Researcher: The target is the TY-Chap N-terminal domain-containing protein from Actinomycetes.

Target sequence: MTEWAQLSTGLAAEMMRLGAGSVLRIGEDRTESPRFAQLRQLDDRIWAELVGDRWLGLEARAGAEGARILSAAGWQPPDADHADNWWVEWSWPLSSARYRALAAMIVEGLRDAFGIVDPAALTYAAWDESDGNRPLDLPALGLTRQN

Starting minibinder: MSKKEKKRKELQKFADKLKDELFEKQKEEAGYDPDDPDSVENFLDSYADELKEIKKKVKKKEKKLNK

The two are predicted to dock like this:
Amino acid sequence: MTEWAQLSTGLAAEMMRLGAGSVLRIGEDRTESPRFAQLRQLDDRIWAELVGDRWLGLEARAGAEGARILSAAGWQPPDADHADNWWVEWSWPLSSARYRALAAMIVEGLRDAFGIVDPAALTYAAWDESDGNRPLDLPALGLTRQN
Amino acid sequence: MSKKEKKRKELQKFADKLKDELFEKQKEEAGYDPDDPDSVENFLDSYADELKEIKKKVKKKEKKLNK
Repeated sequence: MTEWAQLSTGLAAEMMRLGAGSVLRIGEDRTESPRFAQLRQLDDRIWAELVGDRWLGLEARAGAEGARILSAAGWQPPDADHADNWWVEWSWPLSSARYRALAAMIVEGLRDAFGIVDPAALTYAAWDESDGNRPLDLPALGLTRQN
Repeated sequence: MSKKEKKRKELQKFADKLKDELFEKQKEEAGYDPDDPDSVENFLDSYADELKEIKKKVKKKEKKLNK
């Protein structure tokens, strides 16, 4: 079972070793209105998103208070160019401090903006889009991998 | 695929190979254990510094490809 602090550290570590073309999704293992983060490693930047309220039922939404939390954490507001999701893009490579900051922004989004109580409710999927969507194993997350 | 796109993908594969080699070296030498928070913290600091060197090597290869 993983704690939020361990998830944050493990996420920073796993992001650093992703190859270009890698995608990582961390989210709830439920069918209706799953809240999630998604990250893409490109050859010259890293791109992260959190699901926007447009895609969520009323009870799952971040709402006005969640939006204040996400803005304060450094997320850019949803827009059409980013599928109406919250987003950031940073030039690769990042320093260790910036990887830790991005991981914290993701964790704070899931924990504080969306109110997810237990990180054990989260699963992940990771794959390499440049290599036939080959699944990637990210053990430092301490999360169950989705099939 | 255009000549520019082929060059970009070659550099991408080169960078990814260097990242994989660095990860395997650090795992073997440092005993990286995803269940040990101190091990993961140490990896974070050492691996991130090496990414800067990988970017330098990729730039050198890009210059060779442009000649």

Modeller: Every structure and outcome here is computed, and none comes from measurement.

Researcher: Consider P34I+L44I. The binder's loop residue Pro34 rests on the target's Pro139 and Ala140, and Leu44, in its second helix, on Ala12, Ala13, Met16 and Arg100. Does the pair raise, lower or preserve predicted binding?

Modeller: It raises it greatly, making this candidate the incumbent, the design to beat. Ile34 keeps the proline's partners, while Ile44 adds the target's Thr9 and Ser96. Branched isoleucine may fit that helical surface more closely, but neither change can be credited alone.

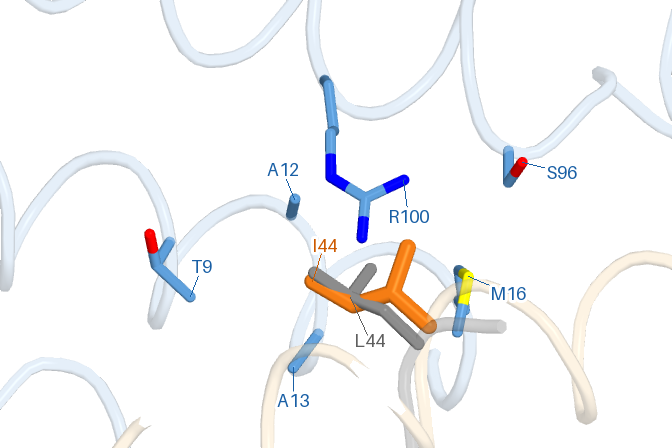
L44I amid target Thr9, Ala12, Ala13, Met16, Ser96 and Arg100, with the old side chain gray, the new orange and target residues blue. Throughout, dashed lines are the polar contacts of just the one model drawn; only those that persist from model to model count as bonds in the text.

Researcher: In the second helix, Leu51 lies against the target's Met16, Trp92 and Tyr99, and Lys52 grazes Pro93. How would L51P+K52N alter engagement?

Modeller: Predicted engagement weakens sharply. Pro51 only brushes the target's Trp92, Pro93 and Leu94, and Asn52 stays peripheral. I suspect the proline, which removes hydrophobic bulk and tends to disrupt helices, though it isn't tested alone.

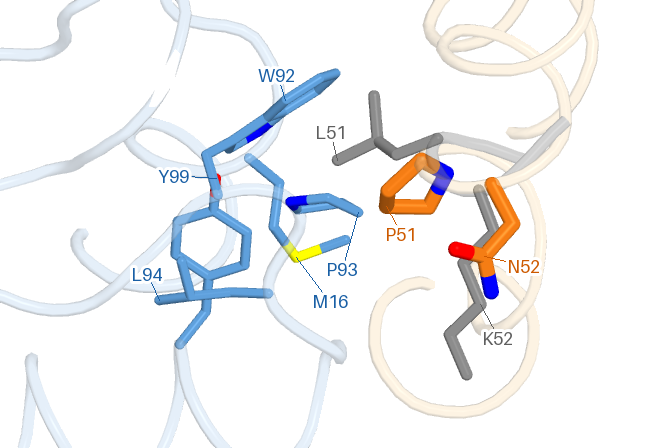
L51P+K52N near target Met16, Trp92, Pro93, Leu94 and Tyr99.

Researcher: Glu41, in the same helix, hydrogen-bonds to the target's Thr9 and holds Arg100 by a salt bridge and a backbone hydrogen bond. If I introduce E41W, does binding go down?

Modeller: Yes, it is predicted to drop steeply, and no reliable bound arrangement emerges. A bulky, neutral indole probably cannot replace a carboxylate paired with arginine.

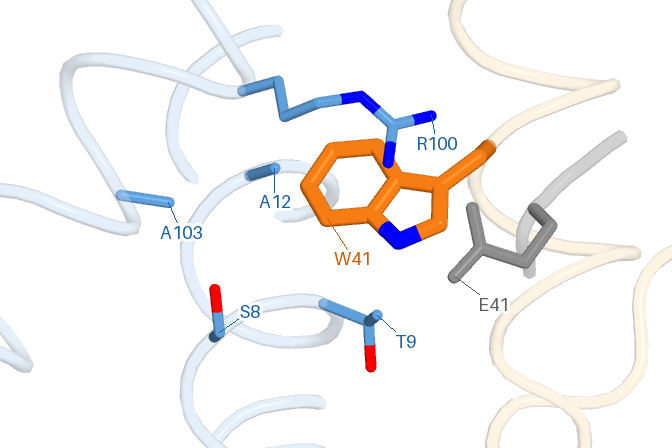
E41W near target Thr9, Ala12 and Arg100.

Researcher: Asp16, in the first helix, touches the target's Gly19 and hydrogen-bonds to the Ala20 backbone. Tell me whether D16E gains or loses affinity.

Modeller: Neither; computed affinity is about unchanged, so aspartate stays. Glu16 gives up those contacts and lies near the target's like-charged Asp128. The binder's Leu51 picks up Pro93, but the contacts don't clearly explain the tolerance.

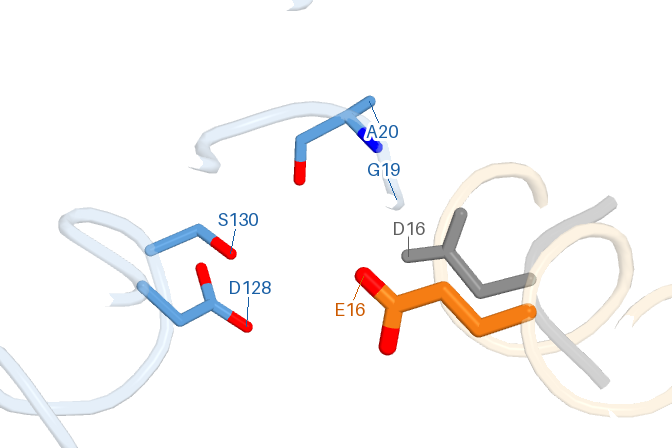
D16E beside target Gly19, Ala20 and Asp128.

Researcher: Phe23, also in the first helix, leans on the target's Arg17. Does F23Y push affinity up or down?

Modeller: Up, in the predictions, and this becomes the incumbent. Tyr23 keeps the contact, while the binder's Tyr47 gains Arg17 and Leu51 gains Pro93. Tyrosine's more electron-rich ring may suit the positive arginine better.

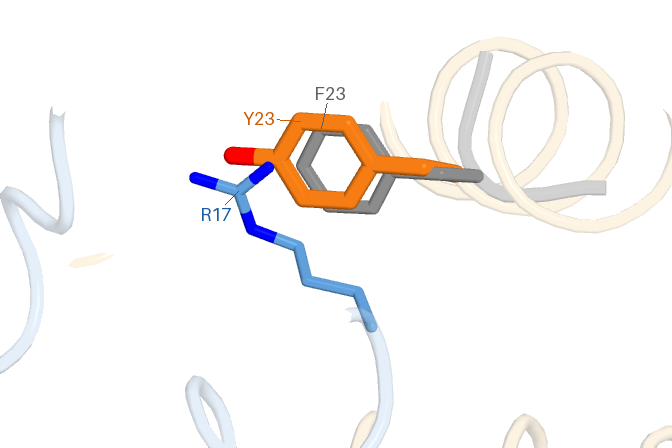
F23Y beside target Arg17.

Researcher: Asp45, in the second helix, hydrogen-bonds to the target's Ser96 and forms a salt bridge with Arg100. Say whether D45E raises binding.

Modeller: It doesn't; predicted binding is essentially flat, and the incumbent stands. Glu45 makes both interactions, although the binder's Glu41 loses Thr9. Either acid seems able to reach these partners.

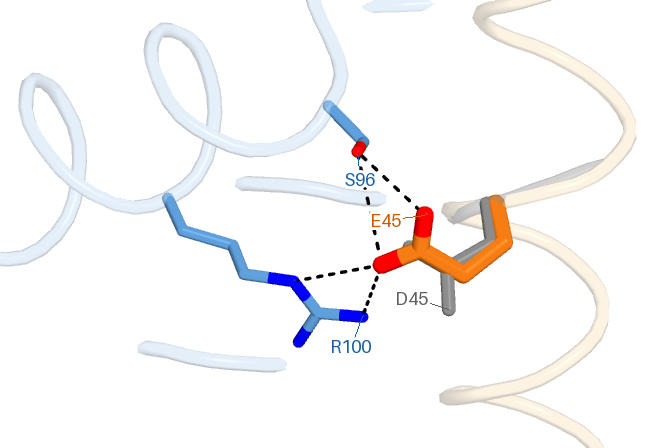
D45E with target Ser96 and Arg100.

Researcher: Consider D16E+I44M. Asp16 meets the target's Gly19 and Ala20, close to Asp128, while Ile44 spans Thr9, Ala12, Ala13, Met16, Ser96 and Arg100. Is binding raised, lowered or preserved?

Modeller: It is lowered substantially in the model. Glu16 has no lasting partner, Met44 keeps only Ala12, Ala13 and Met16, and the binder's Phe43 loses Ala13 and Met16. Since D16E was tolerated on an earlier incumbent, flexible, unbranched methionine is the likelier cause.

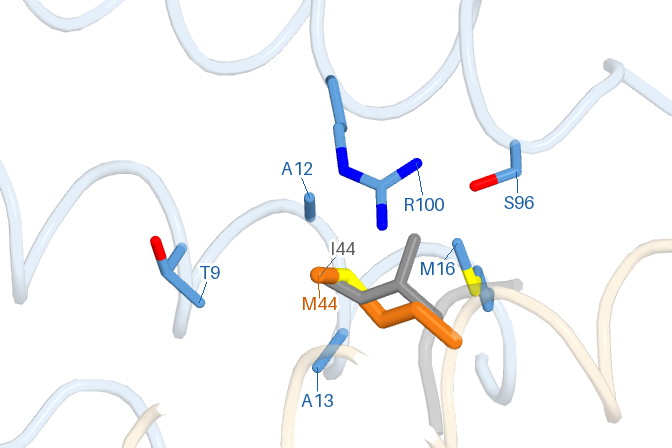
I44M amid target Thr9, Ala12, Ala13, Met16, Ser96 and Arg100.

Researcher: Lys52 makes only glancing contact with the target's Pro93. How would K52V affect engagement?

Modeller: Modelled engagement stays about the same, so the change isn't kept. Val52 is just as marginal, and the binder's Leu51 loses Pro93. This position probably lies too far out for a small hydrophobic group to help.

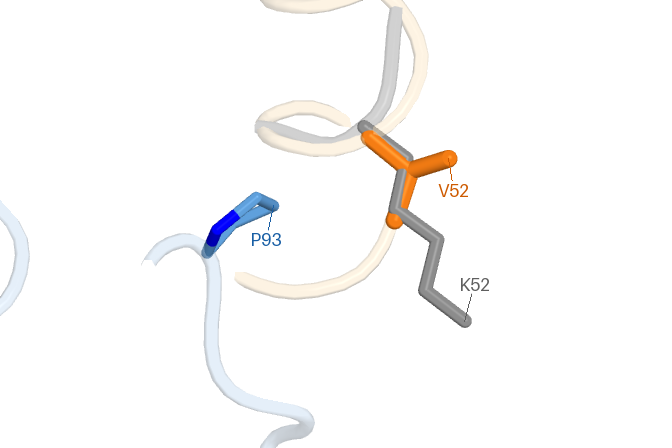
K52V near target Pro93.

Researcher: Glu41 links the target's Thr9 and Arg100, and Ile44 covers both, along with Ala12, Ala13, Met16 and Ser96. If I introduce E41K+I44L, does binding go down?

Modeller: Yes, the predicted drop is large. Lys41 scarcely reaches Arg100, and Leu44 loses Thr9 and Ser96. Putting a positive charge where an acid paired with arginine is plausibly costly, but the return to leucine may contribute too.

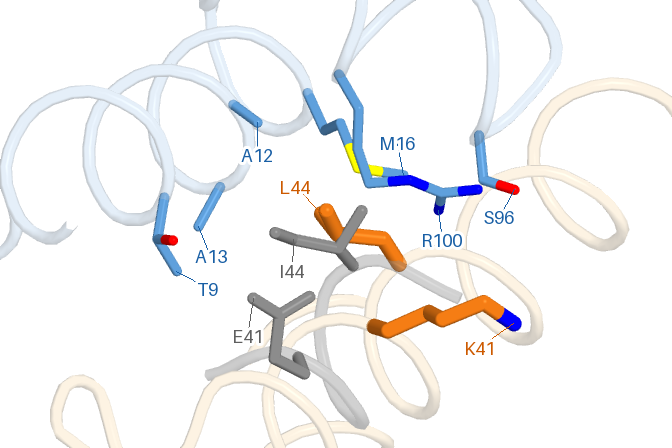
E41K+I44L near target Thr9, Ala12, Ala13, Met16, Ser96 and Arg100.

Researcher: Tyr23 rests against the target's Arg17. Tell me whether Y23E gains or loses affinity.

Modeller: It loses a great deal of predicted affinity, and its placement becomes uncertain. Glutamate could in principle pair with arginine, but this site seems to need the broad face of a ring more than an opposite charge.

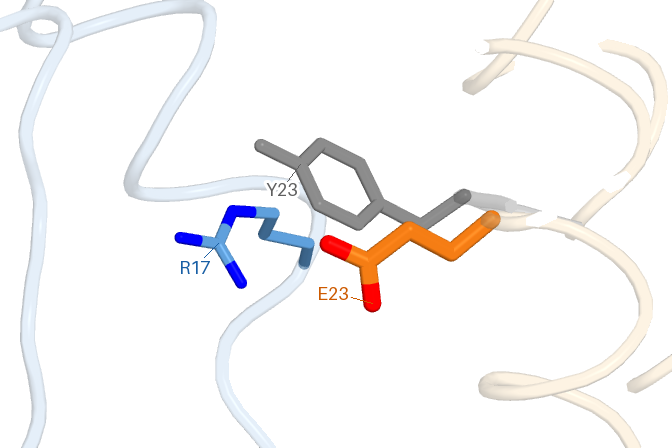
Y23E, overlaid on the earlier design's pose, beside target Arg17.

Researcher: Phe43, in the second helix, contacts the target's Ala13 and Met16. I'd welcome your opinion on whether F43Y pushes affinity up or down.

Modeller: Far down, by prediction, with no dependable docking. The added hydroxyl may be crowded, or lack a hydrogen-bond partner, against these nonpolar side chains. A swap that helps beside arginine need not transfer here.

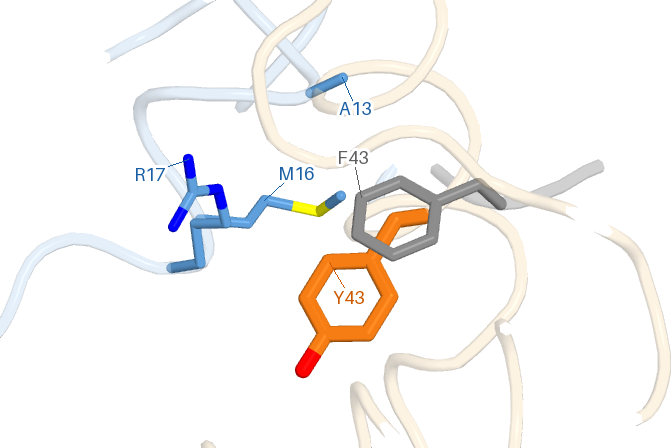
F43Y, overlaid on the earlier design's pose, near target Ala13, Met16 and Arg17.

Researcher: With Tyr23 on the target's Arg17 and Ile44 on the patch around Ala12 and Met16, say whether Y23W+I44V raises binding.

Modeller: It doesn't; it lowers predicted binding severely, leaving no convincing complex. Tryptophan may be too large for its site, or valine too short to fill the patch. This candidate can't separate the two.

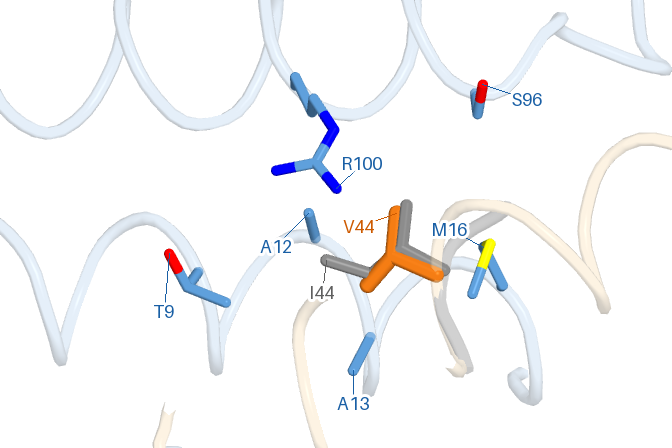
I44V amid target Thr9, Ala12, Ala13, Met16, Ser96 and Arg100.

Researcher: Consider K52S, where the lysine skims the target's Pro93. Does it raise, lower or preserve binding?

Modeller: It roughly preserves computed binding, and the incumbent remains. Serine likewise skims Pro93, while the binder's Lys55 loses some contact with Trp92. With lysine, valine and serine faring alike, this side chain seems to contribute little.

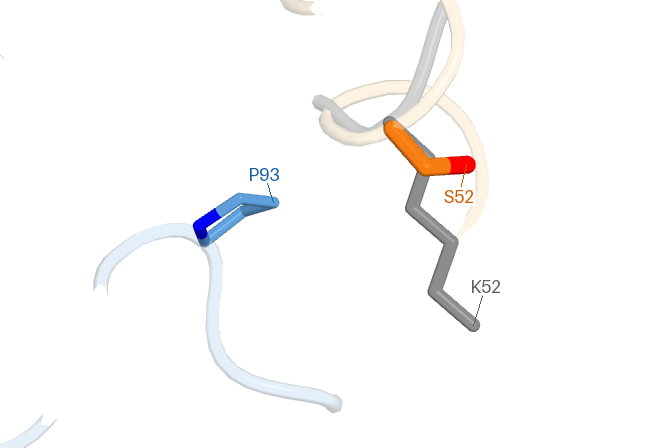
K52S near target Pro93.

Researcher: Val40, early in the second helix, sits against the target's Thr9. How would V40S alter engagement?

Modeller: It weakens predicted engagement considerably. Ser40 hardly reaches Thr9, and the binder's Glu41 and Phe43 lose Thr9 and Ala13 respectively. Valine's methyl groups probably seat this end of the helix and so position its neighbours.

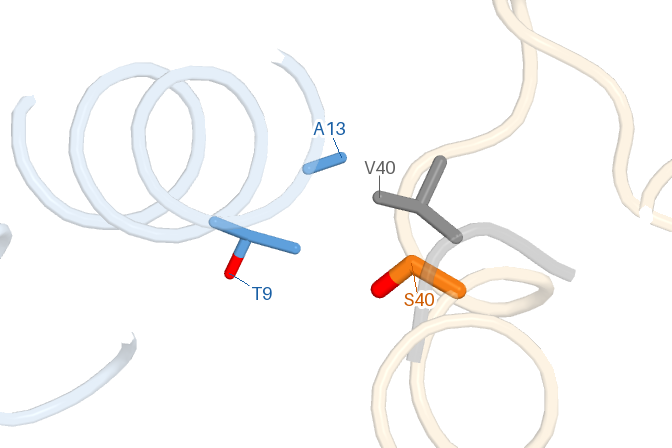
V40S near target Thr9 and Ala13.

Researcher: Farther along that helix, Lys55 lies on the target's Trp92 and Pro93 and hydrogen-bonds to the Trp92 backbone. If I introduce K55Y, does binding go down?

Modeller: Yes, it falls heavily in the model, and the binder has no well-defined position. Lysine offers a slender hydrocarbon chain tipped with a hydrogen-bond donor, a combination that a rigid ring probably can't reproduce here.

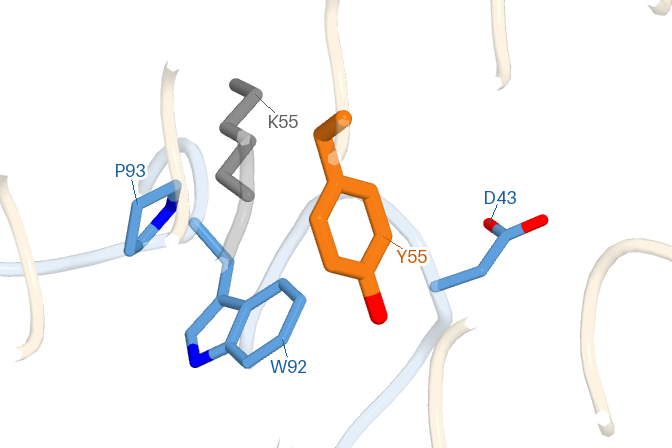
K55Y near target Asp43, Trp92 and Pro93.

Researcher: Asp16 touches the target's Gly19 and bonds to the Ala20 backbone, with Asp128 nearby. Tell me whether D16N gains or loses affinity.

Modeller: It gains predicted affinity and becomes the incumbent. Asn16 keeps those contacts and fits against Ala20 more fully, while the binder's Gln12 gains a hydrogen bond to the target's Asp43. The neutral amide probably relieves repulsion from Asp128 while keeping aspartate's size, whereas glutamate retained the charge and brought no gain.

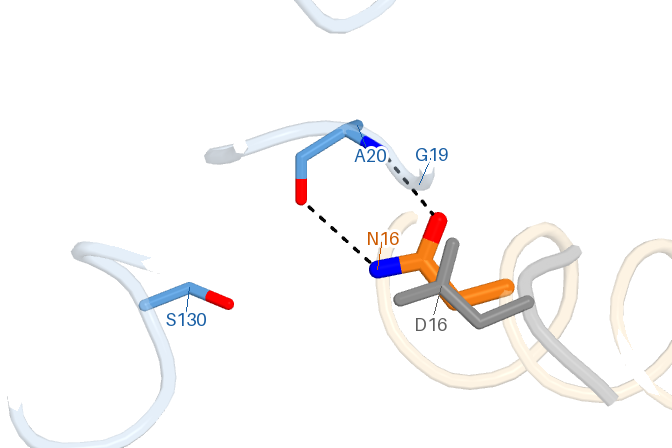
D16N beside target Gly19, Ala20 and Ser130.

Researcher: Gln12, in the first helix, has that bond to the target's Asp43 and also touches Ala20. Does Q12R push affinity up or down?

Modeller: Neither direction, the predictions suggest, so glutamine stays. Arg12 keeps Ala20 and forms a salt bridge with Asp43, while the binder's Asp45 loses its hydrogen bond to Ser96. The bridge may offer little beyond the bond it replaces.

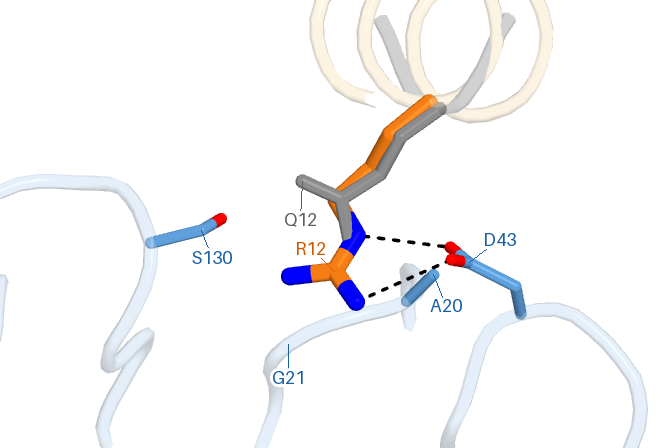
Q12R with target Ala20 and Asp43.

Researcher: Ala15, in the same helix, has no persistent contact with the target. Say whether A15L raises binding.

Modeller: It doesn't; it lowers predicted binding drastically, and no trustworthy complex forms. The contacts don't explain this. Leucine might crowd the interface or disturb the binder's own fold.

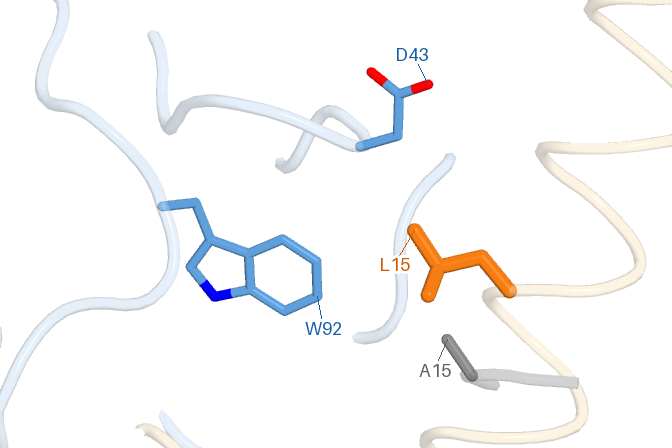
A15L near target Asp43 and Trp92.

Researcher: Which design comes out best overall?

Modeller: The one carrying D16N+F23Y+P34I+L44I. It is predicted to bind far better than the starting design, with a confidently modelled interface.

Final sequence: MSKKEKKRKELQKFANKLKDELYEKQKEEAGYDIDDPDSVENFIDSYADELKEIKKKVKKKEKKLNK

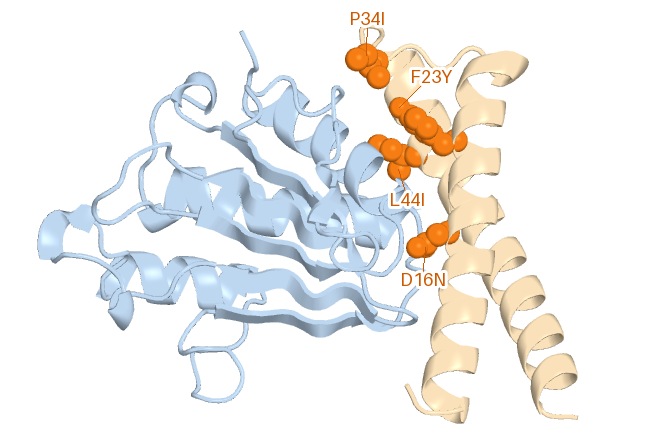
The whole final complex, with the target pale blue, the binder pale orange and side chains that differ from the start as orange spheres.

Researcher: What does this target want from a binder?

Modeller: The predictions favor a closely fitted hydrophobic face on the binder's second helix: Val40 on the target's Thr9, Phe43 on Ala13 and Met16, Ile44 between Thr9, Met16 and Arg100, and Leu51 on Met16, Trp92 and Tyr99. The evidence for Ile44 and Leu51, as for loop residue Ile34, comes only from paired changes. Alongside that face, they favor Glu41 and either acid at 45 for the target's Arg100, and Lys55 for Trp92 and Pro93.

On the binder's first helix, they favor tyrosine at 23 against the target's Arg17, neutral asparagine at 16 by Gly19 and Ala20, and glutamine or arginine at 12 for Asp43. Binder position 52 is permissive.

They argue against extra bulk at binder positions 15, 43 and 55, serine at 40, glutamate at 23, losing the acid at 41 and, probably, proline within the second helix.